# Minibinder mutations against a Bacteroidales VOC family protein

The target is a VOC (vicinal oxygen chelate) family protein from Bacteroidales, or possibly one domain of it. The binding site consists mostly of loops, together with a short stretch of strand and a few helical residues.

Target sequence: MRKINHIGIPVQQPVPGEVYNEGMKVYLTDFAQSPNKIEFLRFDKDSWMPEKIQKLAHIAYEVDDLDKELENAKVLLPKTVVNESLTIAFIEEEGIALELMQFN

Starting design, a 79-residue minibinder: DGELEEEEIRKLIRFAEAVLEMVEFFLKHGYNDMFNSEAEVIRFTRNLIRQNGYDIDFPDDITLEELAELLEELIEALR

All structures here are computed rather than measured, so every effect on binding is a prediction.

Trial 1. Q51M replaces the binder's Gln51, which sits in helix 2 and rests against target Trp48. The mutation appears to improve predicted binding over the starting design, and the variant becomes the current lead. Met51 keeps the Trp48 contact and also reaches target Gly23, Met24 and Val82, while binder Asn36 loses its hydrogen bond to target Glu51. A flexible, nonpolar side chain probably suits this largely hydrophobic patch better than an amide does.

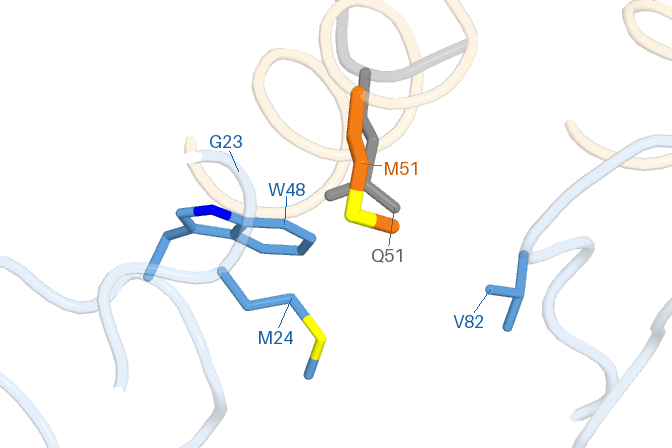
Q51M, with the old side chain in gray, the new one in orange, and target Gly23, Met24, Trp48 and Val82 in blue. Only one of the repeated predictions is pictured each time, with dashes for its possible hydrogen bonds; only those that persist from model to model count as bonds in the text.

Trial 2. F44R changes the binder's Phe44, a helix 2 residue whose ring lies against target Trp48, Pro50, Leu77 and Thr80. The binder is now predicted to bind far less readily than the current lead, so the mutation is dropped. The variant has no reliable modeled placement on the target. A likely cause is the cost of burying a charged group among mostly nonpolar residues, on top of losing the ring.

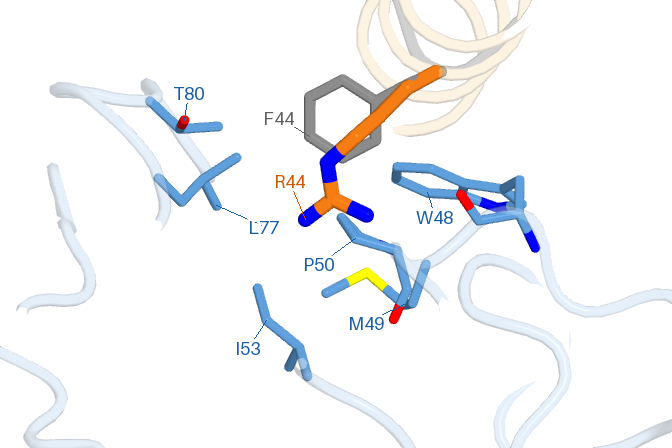
F44R laid onto the earlier design's pose, with target Trp48, Met49, Pro50, Ile53, Leu77 and Thr80.

Trial 3. F44I exchanges the same ring, between target Trp48, Pro50, Leu77 and Thr80, for a branched aliphatic side chain. Modeled binding drops sharply, and the current lead stays. No dependable complex emerges from which to read new contacts. Since isoleucine is also nonpolar, the result suggests that this position needs the size or flat shape of phenylalanine as well as its hydrophobicity.

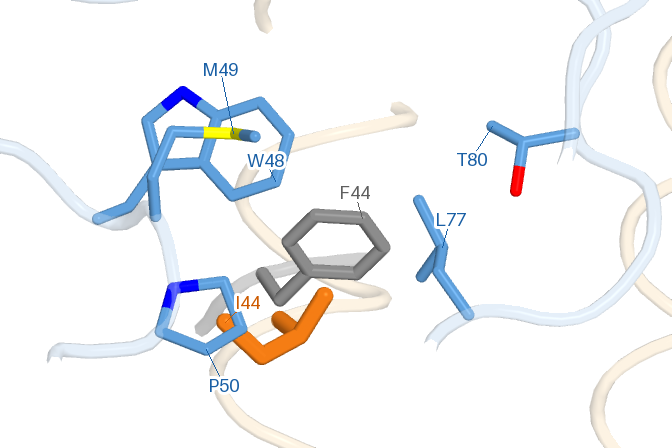
F44I with target Trp48, Met49, Pro50, Leu77 and Thr80.

Trial 4. M34L alters Met34, a binder loop residue that touches target Pro50, Ile53, Leu76 and Leu77. The mutation likely disfavors complex formation, according to the model, and is not kept. Leu34 still meets Pro50, Ile53 and Leu77 and adds target Lys52, but it loses Leu76. The shorter, branched leucine may follow this surface less closely than methionine can.

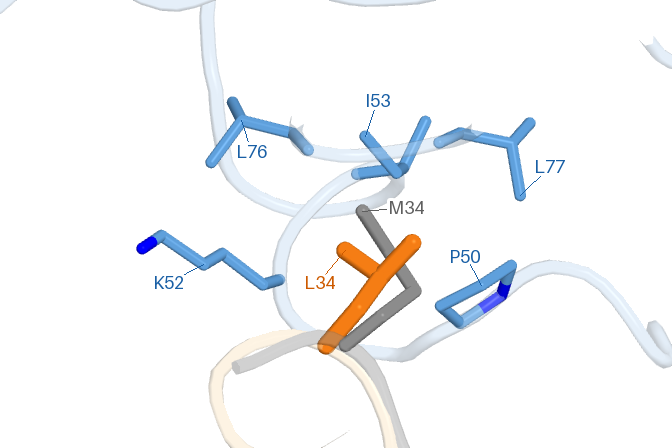
M34L with target Pro50, Lys52, Ile53, Leu76 and Leu77.

Trial 5. F44P puts proline into the binder's helix 2, in place of the ring that contacts target Trp48, Pro50, Leu77 and Thr80. It appears to impair predicted binding severely, and the current lead is unchanged. The binder's position on the target becomes uncertain. Proline cannot cover the same area and has no backbone NH for helical hydrogen bonding, so it may both empty the site and distort the helix.

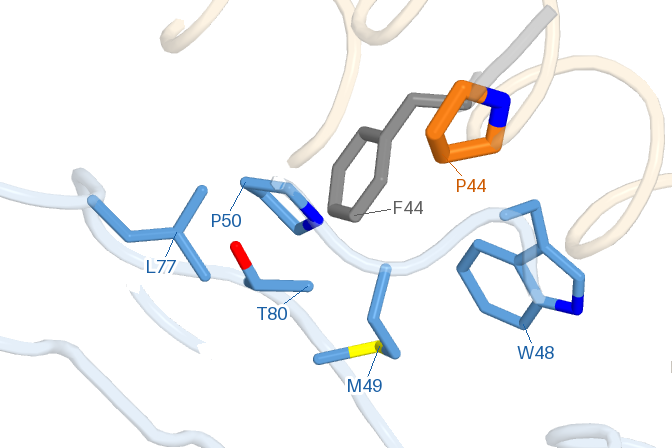
F44P laid onto the earlier design's pose, with target Trp48, Met49, Pro50, Leu77 and Thr80.

Trial 6. N47Y places an aromatic ring at the binder's Asn47, a helix 2 residue that leans on target Trp48. The binder is now expected to bind much less readily, so the mutation is set aside. The model offers no trustworthy arrangement of the two chains. Binder Arg43, Phe44, Leu48 and Met51 already surround that tryptophan, and there may be no room for a tyrosine.

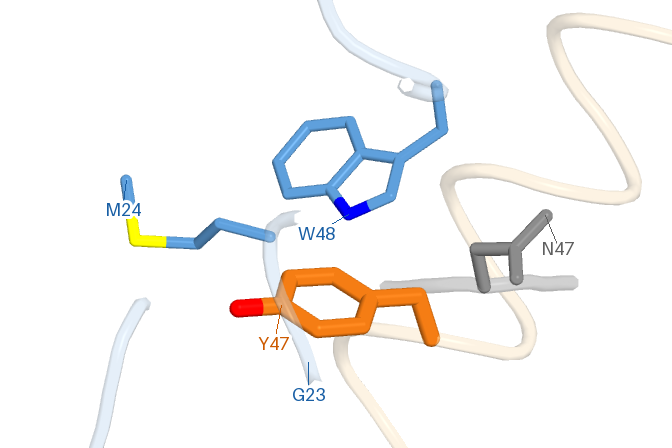
N47Y with target Gly23, Met24 and Trp48.

Trial 7. F25D changes Phe25 in the binder's helix 1, where it covers target Val75 and Pro78. Computed binding falls steeply, and the current lead stands. The variant cannot be placed on the target with any certainty. Aspartate probably removes a useful hydrophobic contact and brings a charge up to side chains that cannot pair with it.

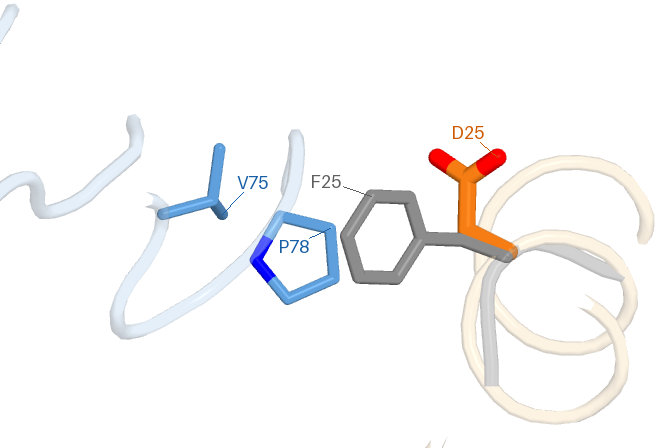
F25D laid onto the earlier design's pose, with target Val75 and Pro78.

Trial 8. M34F substitutes a ring for the binder loop methionine that meets target Pro50, Ile53, Leu76 and Leu77. The mutation is predicted to disfavor complex formation strongly and is not carried forward. Phe34 lies along target Val75, Leu76, Leu77 and Pro78, having left Pro50 and Ile53. Together with M34L, this suggests that a slender, flexible chain fits here better than a branched or rigid one.

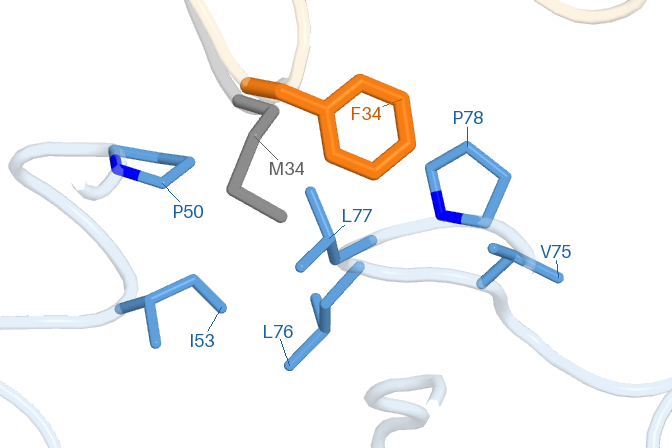
M34F with target Pro50, Ile53, Val75, Leu76, Leu77 and Pro78.

Trial 9. F44V puts valine where the binder's Phe44 touches target Trp48, Pro50, Leu77 and Thr80. It appears to impair modeled binding greatly, so the current lead keeps its phenylalanine. No convincing bound structure is obtained. Like isoleucine, valine is probably too short to span these target residues, and its branching next to the backbone is less favorable in a helix.

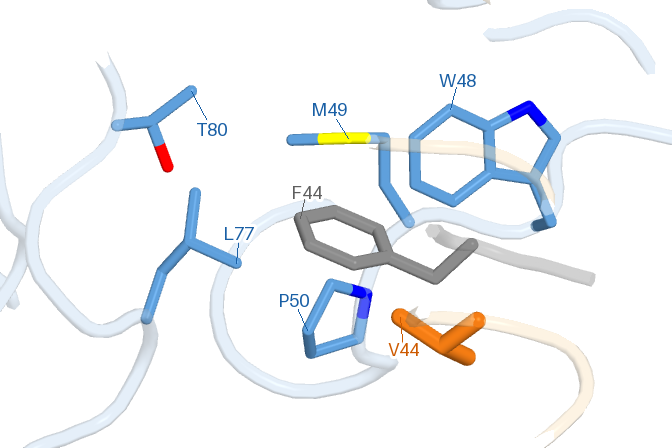
F44V with target Trp48, Met49, Pro50, Leu77 and Thr80.

Trial 10. N47I swaps the binder's Asn47, beside target Trp48, for a nonpolar residue. The binder is now predicted to engage the target far less readily, and the mutation is dropped. The modeled complex is too uncertain to show new contacts. As with tyrosine, the added bulk may crowd the tryptophan and outweigh any benefit of hydrophobicity.

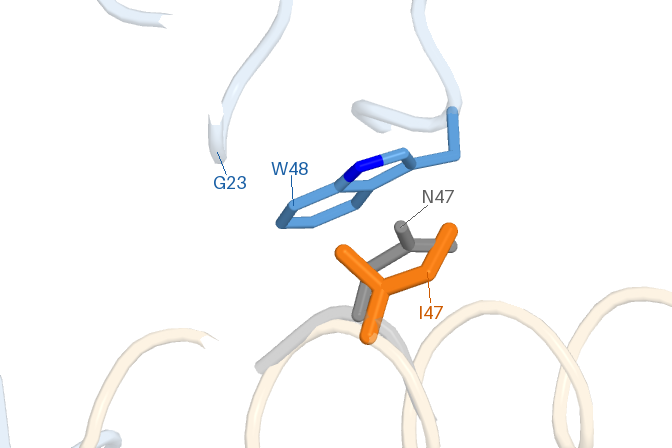
N47I with target Gly23 and Trp48.

Trial 11. N47G removes the side chain with which binder Asn47 touches target Trp48. Modeled binding rises, and the variant, carrying Q51M and N47G, becomes the current lead. Gly47 only grazes Trp48. Elsewhere, binder Met34 gains a contact with target Leu56, binder Glu40 meets target Pro50, and binder Asn36 regains its hydrogen bond to target Glu51, while binder Asn52 loses one to the backbone of target Val81. Glycine usually costs helix stability, but the freed space may let the binder settle more comfortably, which would also fit the results for tyrosine and isoleucine.

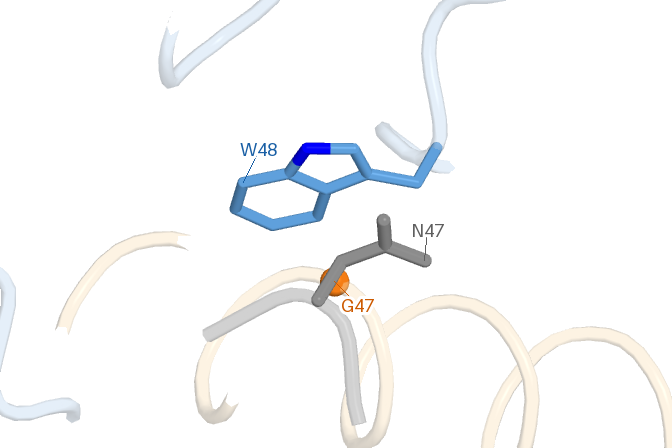
N47G with target Trp48.

Trial 12. F44V is now made in the Gly47 background, where binder Phe44 contacts target Trp48, Met49, Pro50, Leu77 and Thr80. In the model it strongly disfavors complex formation, and the current lead stays. Val44 reaches only Trp48 and Pro50. Binder Asn32 also loses its backbone hydrogen bond to target Lys52, and binder Met34 parts from target Leu56. This supports the inference that a small side chain cannot bridge the two sides of the site.

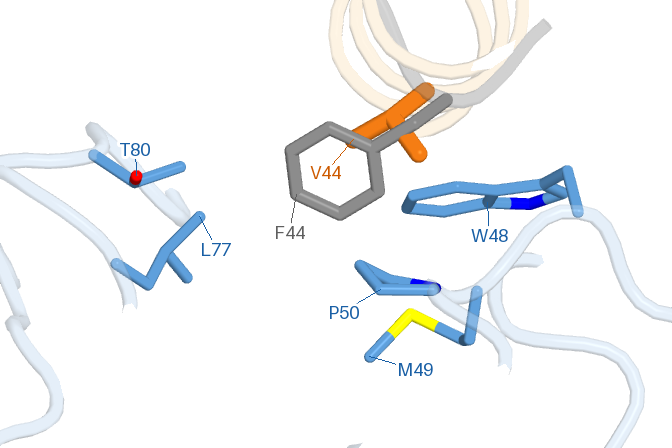
F44V beside target Trp48, Met49, Pro50, Leu77 and Thr80.

Trial 13. L48V shortens the binder's Leu48, a helix 2 residue in contact with target Trp48 and Thr80. It appears to improve predicted binding and joins Q51M and N47G in the current lead. Val48 keeps both contacts, binder Asn52 recovers its hydrogen bond to the backbone of target Val81, and binder Asp33 takes over from Asn32 in making a backbone hydrogen bond to target Lys52. Binder Ala18 and Met34 lose contact with target Val81 and Leu56, respectively. The smaller side chain may let helix 2 sit better against the target strand, though these mixed changes do not settle the cause.

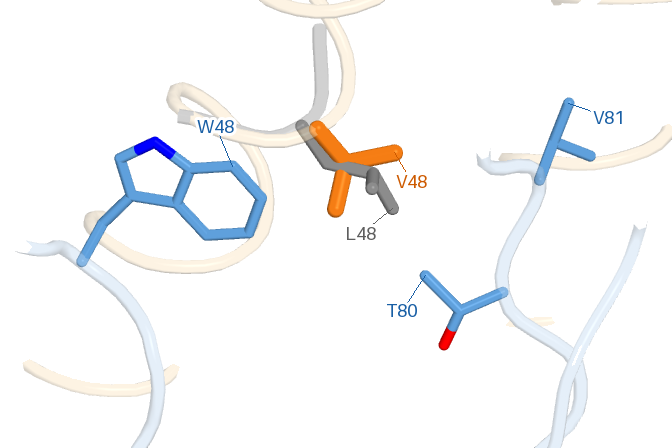
L48V with target Trp48, Thr80 and Val81.

Trial 14. A77E adds a negative charge at the binder's Ala77, which lies in helix 3 and makes no lasting contact with the target. The binder is predicted to bind about as before, and the mutation is not kept. Glu77 does not engage the target either, which probably explains the lack of effect.

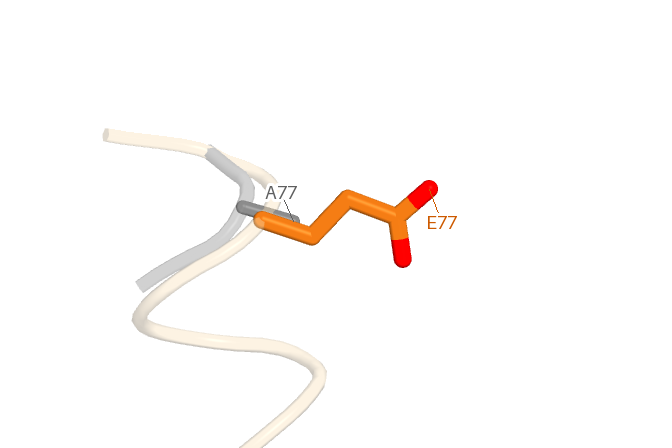
A77E, with no target residue close enough to be drawn.

Trial 15. K11Y replaces Lys11 in the binder's helix 1, which forms a salt bridge with target Glu84. Computed binding holds roughly steady, so the current lead is unchanged. Tyr11 rests against Glu84 without the charge pairing. The salt bridge may contribute little, as is common for those exposed to water, or the ring's contact may make up for it.

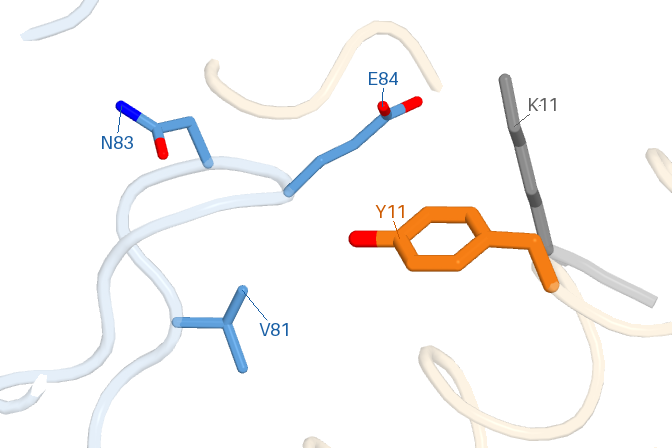
K11Y with target Val81, Asn83 and Glu84.

Trial 16. M22V changes the binder's Met22, which extends from helix 1 to target Thr80. The mutation is expected to disfavor complex formation by a wide margin and is dropped. Val22 no longer reaches Thr80 and only brushes target Pro78 and Lys79. Binder Glu40 gains a contact with target Pro50 and a hydrogen bond to the backbone of target Glu51, but these apparently do not compensate. Methionine's length is probably needed to fill the space between helix 1 and the target.

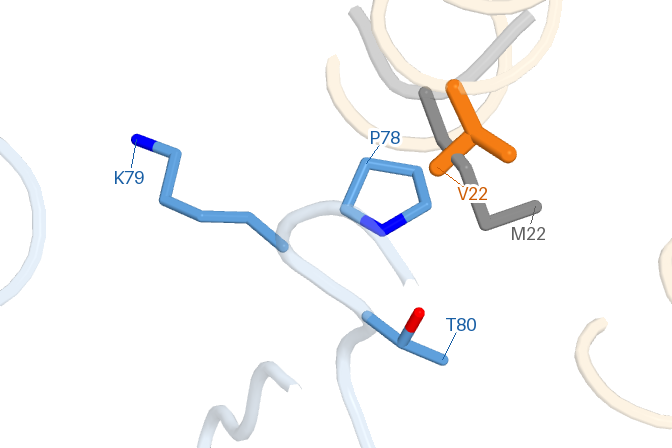
M22V with target Pro78, Lys79 and Thr80.

Trial 17. F15I replaces the binder's Phe15, a helix 1 ring that lies on target Val81. It appears to have essentially no effect on predicted binding, and the current lead stays. Ile15 makes only glancing contact with Val81, while binder Ala18 and Asn52 now press against that residue. These neighbors may make up for the lost ring.

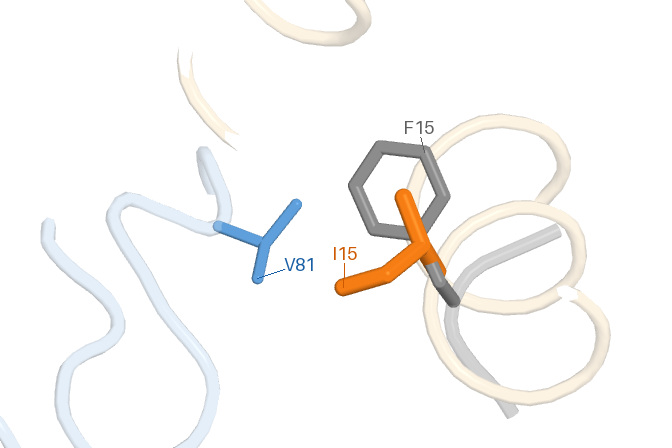
F15I with target Val81.

The best design overall is the one from trial 13, carrying N47G, L48V and Q51M. It is predicted to bind far better than the starting design, and its interface is modeled with confidence.

Final sequence: DGELEEEEIRKLIRFAEAVLEMVEFFLKHGYNDMFNSEAEVIRFTRGVIRMNGYDIDFPDDITLEELAELLEELIEALR

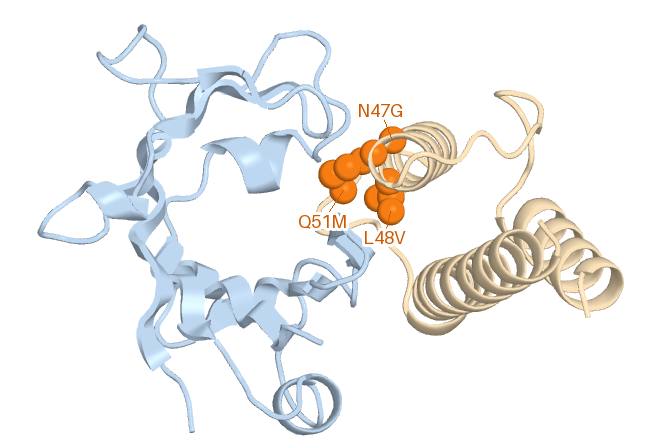
The final complex, with the target in pale blue, the binder in pale orange and the side chains that differ from the start as orange spheres.

The predictions favor a binder that covers the target's mostly nonpolar surface, from Trp48 and Pro50 across to the stretch from Val75 to Val82, with closely fitting side chains. On the binder, this means phenylalanine at position 44 to bridge the site, a hydrophobic residue such as phenylalanine at 25, and long, flexible methionines at 22, 34 and 51. Next to target Trp48, smaller binder residues are favored: glycine at 47 and, with that glycine present, valine at 48. Binder positions 11, 15 and 77 each tolerate the one substitution tried. The predictions argue against charge at 25 or 44, smaller aliphatic residues or proline at 44, bulk at 47, a short side chain at 22, and a branched or aromatic one at 34.